Side-chain swaps in a minibinder against a DUF1905 protein

The surface this binder covers, on a DUF1905 domain-containing protein from Bacteroidota, spans helices, loops and a little strand. It mixes tyrosines and methionines with many lysines and arginines. The binder is a helical miniprotein of 79 residues. All structures and binding outcomes here are computed predictions, not measurements.

Target sequence: MSSSITNKKAEFQAVLQPVDGRMIHHVILVPLDVCTLFRENKGAIRIMCSIKGLEEFPCALNPREDRYVIMASKQLIKKHKLLPGVPFIVHIRTDLNDGLEIPDELLEVMNQDDHFRSLFEALLPGQKRGYLYYIRSAKSVDTRIKRCLDMAYKMKAGLLYYQKPKE

Starting binder: MTKEEIGKKFEEVAEELQEMIDEYDSEPADDSADFLYYLYSKYVNNYDDMNDQDVLFLLSVLEIFKSDFDDYVEEVKNQ

Structure prediction before any mutation:
Amino acid sequence: MSSSITNKKAEFQAVLQPVDGRMIHHVILVPLDVCTLFRENKGAIRIMCSIKGLEEFPCALNPREDRYVIMASKQLIKKHKLLPGVPFIVHIRTDLNDGLEIPDELLEVMNQDDHFRSLFEALLPGQKRGYLYYIRSAKSVDTRIKRCLDMAYKMKAGLLYYQKPKE
Amino acid sequence: MTKEEIGKKFEEVAEELQEMIDEYDSEPADDSADFLYYLYSKYVNNYDDMNDQDVLFLLSVLEIFKSDFDDYVEEVKNQ
């Protein structure tokens, strides 16, 4: 199952590519030779990305027309001090955890709450990644812990939209 | 609700929430904008391959996030 993940890496020069979207305004375009190296018989490819030699973060190569893009939020641009028209170096490698690495704060909450652990573990991989990103996007430890506890409460109480019948 | 109706609701809530977030210049607002960008990107990039339950799940995550930001707004108003 997970043993089919191929460990690949690449380095390339990029610039911010503006796009005409309602809420998505920039992407990082992946060069065609790098796309060929990472291409698999599936949609998005889970990667670890480093920009300007800074700390790696989990994200994805997202298919777009004949190649892949990496989504570039305003916060990613701000954090890495990316400027329009100014080239920067990107390093990517296969995410051997498939985007499912559990942050310490969440692991601790799951270790203390078997009911929540069971609910979280029953989520589909894509669902898990969304929740993991929600937790990781908070910069302070206290906020990450609050998000873990709030999610645990709502899931156990059956309060989430997907858990209730819609009228 | 069809997948299309759920998707339209997701888009409406996401856009409304972005407008709310934009009213604040703070670290919590910056973090919220980053997460909303991620959620919206996930929706747009995967919509064609999603069924109605997939879109409902994204709306559910957006619901958690909106509740979190509503709490932040109430705290700021009580300062």
């Amino acid at each position: 199952m997970s043993s089919s993940i191929t460990n690949k890496k690449a380095e390339f020069q990029a610039v911010l590519q503006p796009v005409d979207g309602r809420m998505i305004h920039h992407v990082i375009l992946v060069p065609l030779d790098v796309c060929t190296l990472f291409r698999e018989n599936k949609g998005a490819i889970r990667i670890m990305c480093s920009i300007k030699g800074l700390e790696e973060f989990p994200c994805a190569l997202n298919p777009r027309e004949d190649r892949y893009v990496i989504m570039a939020s305003k916060q990613l641009i701000k954090k890495h001090k990316l400027l329009p028209g100014v080239p920067f170096i990107v390093h990517i490698r296969t995410d051997l955890n498939d985007g499912l690495e559990i942050p310490d704060e969440l692991l601790e909450v799951m270790n203390q709450d078997d009911h929540f652990r069971s609910l979280f573990e029953a989520l589909l991989p894509g669902q898990k990644r969304g929740y993991l990103y929600y937790i990781r996007s908070a910069k302070s430890v206290d906020t990450r812990i609050k998000r873990c506890l709030d999610m645990a409460y709502k899931m156990k109480a059956g309060l989430l939209y997907y858990q209730k019948p819609k009228e | 609700m069809t997948k299309e109706e759920i998707g339209k609701k997701f888009e409406e809530v996401a856009e409304e929430l972005q407008e709310m977030i934009d009213e604040y210049d703070s670290e919590p607002a910056d973090d919220s904008a980053d997460f909303l960008y991620y959620l919206y990107s996930k929706y747009v990039n995967n919509y064609d391959d999603m069924n109605d339950q997939d879109v409902l799940f994204l709306l559910s995550v957006l619901e958690i996030f909106k509740s979190d930001f509503d709490d932040y707004v109430e705290e700021v108003k009580n300062q």

Each round is compared with the working design, the best so far. Swaps are always in the binder, and the partners they touch are the target's.

1. Binder I64, on helix 3, rests against target Y134, M151 and L160. How would you characterise the effect of I64L on binding? Neutral: predicted binding is about the same, and the swap is set aside. Leucine keeps Y134 and trades the other partners for Y131 and K154, suggesting that this patch accepts either aliphatic shape.

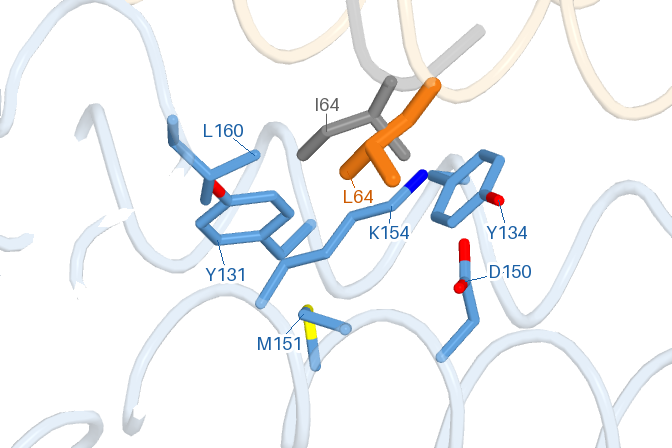
I64L among target Y131, Y134, M151, K154 and L160, with the old side chain gray, the new one orange and target residues blue. Only one of the repeated predictions is pictured each time, with dashes for its possible hydrogen bonds; the text goes by what most predictions agree on, which may be fewer bonds.

2. Binder Y37, on helix 2, touches target I24, M71, A72 and S73 and hydrogen-bonds to the H26 and A72 backbone; D52, on helix 3, has no steady partner. Should Y37A/D52E be considered a gain-of-binding variant? No, modelled binding is roughly level, and neither swap is kept. Alanine only grazes I24 and S73, while the longer glutamate forms a salt bridge with target K166. A gain may be offsetting a loss.

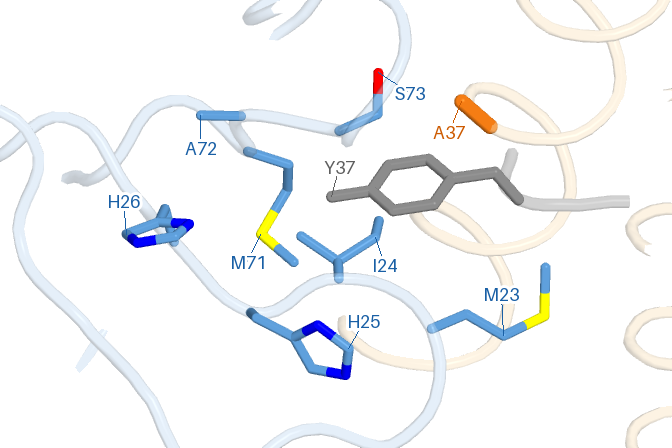
Y37A beside target I24, H26, M71, A72 and S73.

3. Binder Y38, on helix 2, lies against target G130 and Y133, and F57, on helix 3, against L123, Q127 and Y162. Does Y38V/F57L sacrifice binding strength? Yes, predicted strength falls, so both rings stay. The variant cannot be placed reliably; lost aromatic surface is a plausible cause, at either position.

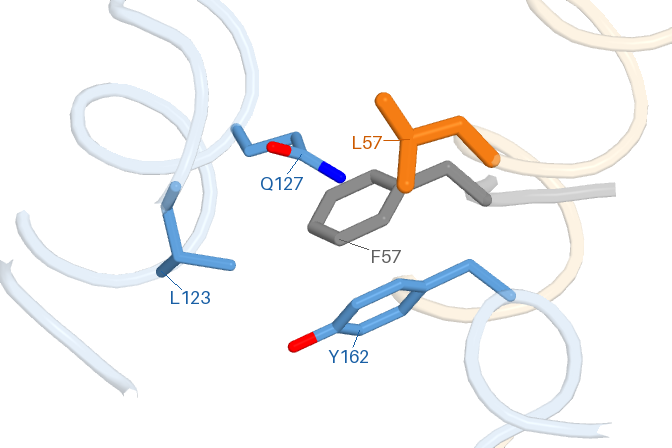
F57L with target L123, Q127 and Y162.

4. Binder A33, on helix 2, just brushes target Q75, as S67, on helix 3, does K154. Assume A33T/S67W were introduced: is binding predicted to drop? Yes, and the pair is discarded. There is no dependable structure to inspect, but both replacements are larger and might crowd the interface.

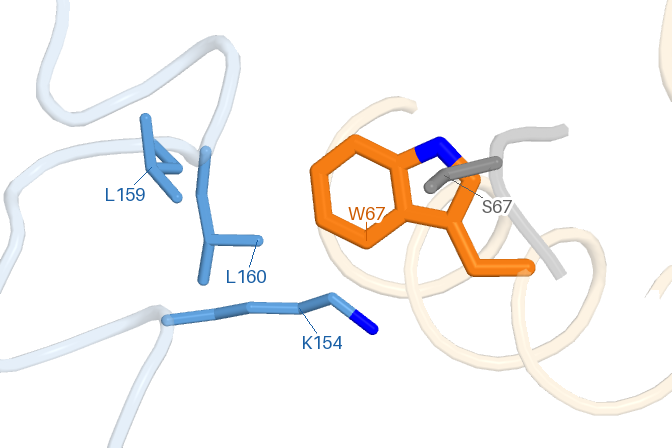
S67W near target K154, L159 and L160.

5. Binder Y37 hydrogen-bonds to the target backbone at H26 and A72, while L59, on helix 3, touches Y161. What is the predicted effect of Y37F/L59K? Negative, so the working design stands. The bound arrangement is uncertain. Phenylalanine lacks the hydroxyl and lysine puts a charge at a nonpolar contact; either could be responsible.

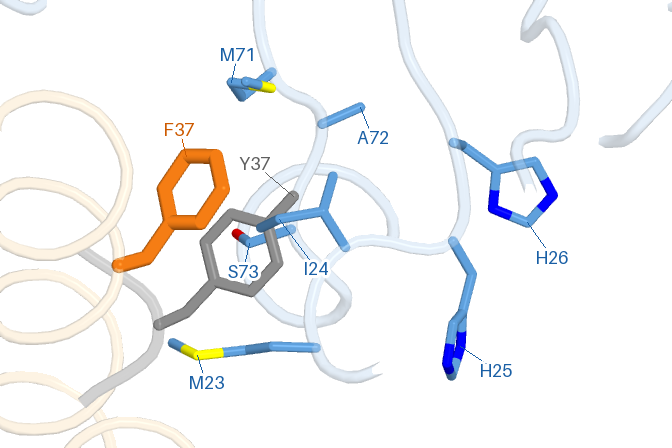
Y37F beside target I24, H26, A72 and S73.

6. On helix 2, binder D31 forms a salt bridge with target K139, and D34 hydrogen-bonds to S73 and Y133 while touching Q75. How would you characterise D31I/D34A? Unfavourable: predicted binding suffers, and both aspartates stay. No trustworthy complex emerges, but nonpolar side chains cannot make those polar bonds, which probably matters on so basic a surface.

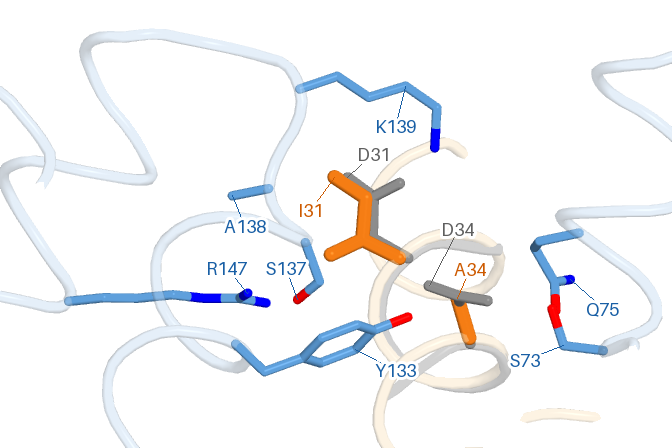
D31I/D34A laid onto the earlier design's pose, near target S73, Q75, Y133 and K139.

7. On helix 3, binder L56 skims target Y161 and Y162, and L59 leans on Y161. Should L56F/L59F count as a gain-of-binding variant? No, it is predicted to lose binding and is dropped. Its placement is unresolved, though the rigid rings may be hard to fit against these tyrosines.

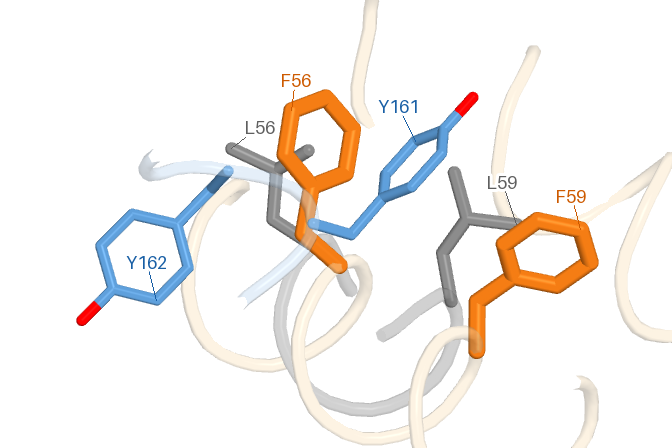
L56F/L59F with target Y161 and Y162.

8. Binder V44, on helix 2, touches target I24, and D68, on helix 3, forms salt bridges with K146 and R147. Does V44L/D68N sacrifice binding strength? No, computed strength is roughly preserved, though the pair is not adopted. Leucine adds target M71, and asparagine exchanges the salt bridges for a hydrogen bond to target D150. These changes, with shifts elsewhere, may cancel.

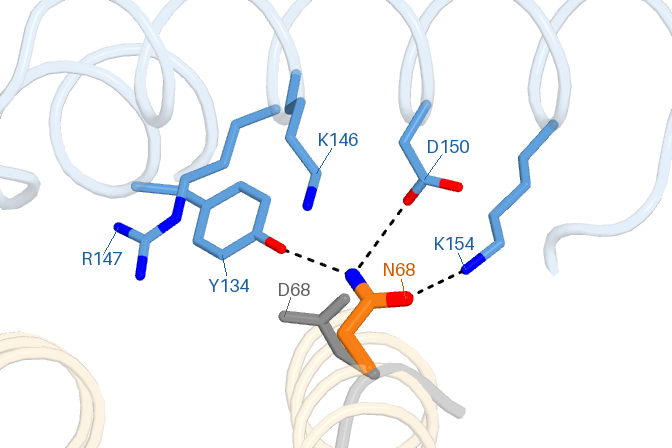
D68N near target K146, R147 and D150.

9. Binder I64 meets target Y134, M151 and L160, and its neighbour F65 also presses on Y134. Assume I64L/F65V were introduced: is binding predicted to drop? No, it is predicted to rise, and this becomes the working design. L64 touches Y131, Y134, K154 and L160, while V65 only grazes Y134 and R147. Since I64L alone is neutral, the gain points to F65V, at least alongside leucine. Lighter contact does not itself explain this; perhaps the ring is too bulky here.

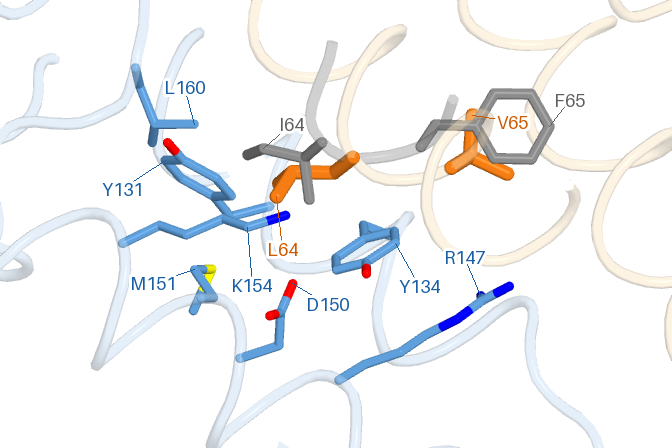
I64L/F65V among target Y131, Y134, R147, K154 and L160.

10. Binder Y37 sits against target I24, M71, A72 and S73, and Y38 against G130 and Y133. What is the modelled effect of Y37A/Y38R? Negative, and both tyrosines stay. Alanine retains only S73, and arginine only Y133. Round 2 tolerates Y37A, casting suspicion on arginine near a basic surface, but the backgrounds differ.

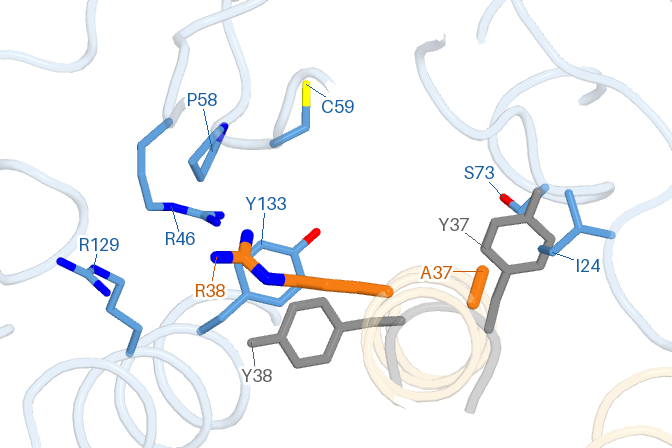
Y37A/Y38R with target I24, R46, S73, R129 and Y133.

11. Binder V61, on helix 3, touches target Y131. How would you characterise V61L? Strongly favourable: predicted binding improves greatly, and the swap joins the working design. Leucine keeps Y131 and reaches G130. Glycine leaves room on the target helix, and the longer nonpolar side chain probably fills it.

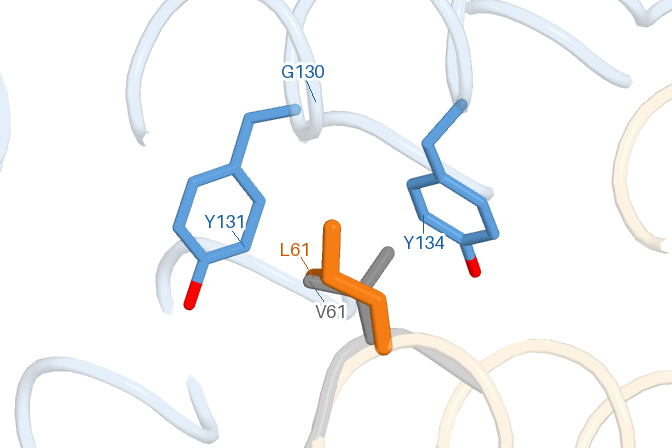
V61L beside target G130, Y131 and Y134.

12. Binder L36, on helix 2, covers target M23, and L59 meets Y161. Should L36K/L59Y be considered a gain-of-binding variant? No, the predicted loss is large, and the pair is rejected. Y59 still touches Y161, but K36 has no steady partner, and binder Q18 also loses M23. Uncovering that methionine is a likely cost, although neither swap is tested alone.

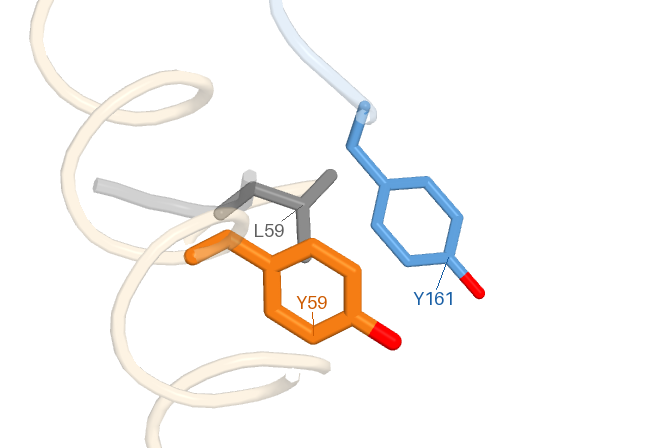
L59Y with target Y161.

13. On helix 2, binder D30 forms a salt bridge with target K78, while Y37 contacts I24, H26, M71, A72 and S73. Does D30T/Y37S sacrifice binding strength? Yes, modelled strength declines, and neither swap is kept. Serine hydrogen-bonds to S73, but threonine finds no lasting contact. One hydrogen bond seems a poor exchange for a ring and a charge pair.

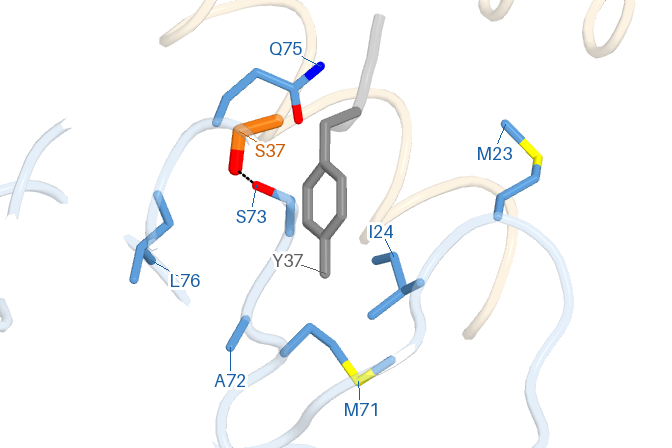
Y37S near target I24, M71, A72 and S73.

14. Binder D52 now forms a salt bridge with target K166, and L56 rests on Y161 and Y162. Assume D52N/L56I were introduced: is binding predicted to drop? No, it is predicted to stay about level, and the working design is unchanged. Asparagine loses the bridge, while isoleucine keeps both tyrosines and adds K166. The bridge may be minor, or the new contact may compensate.

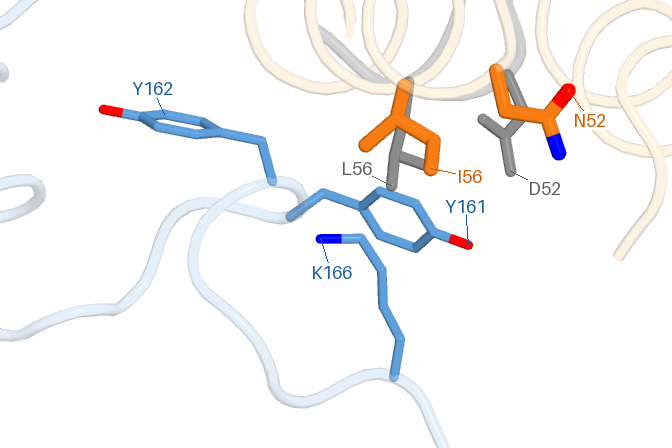
D52N/L56I with target Y161, Y162 and K166.

15. Binder Q18, on helix 1, touches target M23, and V65 lightly brushes Y134 and R147. What is the predicted effect of Q18D/V65I? Positive, and both swaps are carried forward. Aspartate keeps M23 and adds a salt bridge to target K74, as binder D22 also does, while isoleucine settles against Y134. Charge pairing and fuller packing may both contribute.

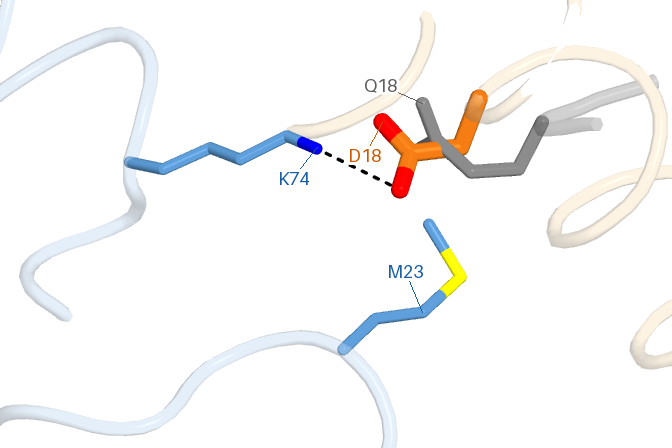
Q18D beside target M23 and K74.

16. Binder Y37 now lies against target M23, I24, S73 and K74; N45, also on helix 2, touches N62 and M71 and hydrogen-bonds to R64. How would you characterise Y37E/N45E? Very unfavourable: predicted binding suffers badly, and the pair is discarded. E45 keeps its partners and forms a salt bridge with R64. E37 hydrogen-bonds to the K74 backbone but loses M23 and I24. Lost nonpolar contact and the cost of partly burying charges may outweigh the new bonds.

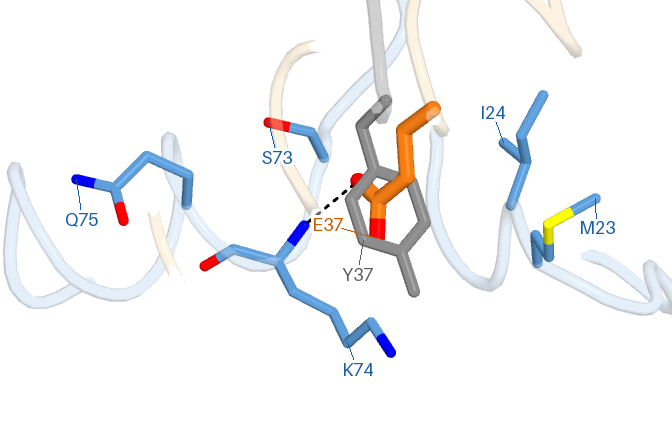
Y37E among target M23, I24, S73 and K74.

The best design overall comes from round 15. It carries Q18D/V61L/I64L/F65I and is predicted to bind far better than the start, with a confidently modelled interface.

Final binder: MTKEEIGKKFEEVAEELDEMIDEYDSEPADDSADFLYYLYSKYVNNYDDMNDQDVLFLLSLLELIKSDFDDYVEEVKNQ

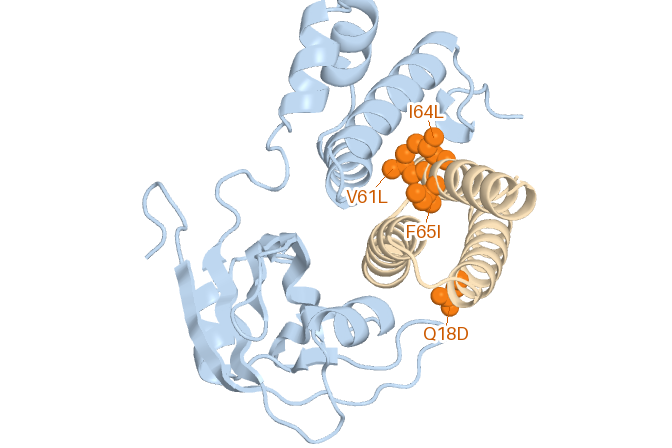
The whole final complex, with the target pale blue, the binder pale orange and side chains that differ from the start as orange spheres.

The predictions favor medium-sized aliphatic side chains facing target G130, Y131 and Y134. Leucine at binder position 61 has the clearest support; 64 accepts leucine or isoleucine, and 65 suits valine or isoleucine. They also favor acids at binder 18, 30, 31 and 34, opposite target K74, K78, K139 and K79, along with aromatics at 38 and 57, leucine at 36 over target M23, and leucine at 59 against target Y161. Tyrosine is the safest choice at 37, although alanine is tolerated once.

The changes to avoid, in these models, are charges at the nonpolar contacts of binder positions 36, 37, 38 and 59, removal of the helix 2 aspartates, and added rings at 56, 59 or 67. Outside positions 61, 64 and 65, this advice rests on paired swaps, so each position's share remains uncertain.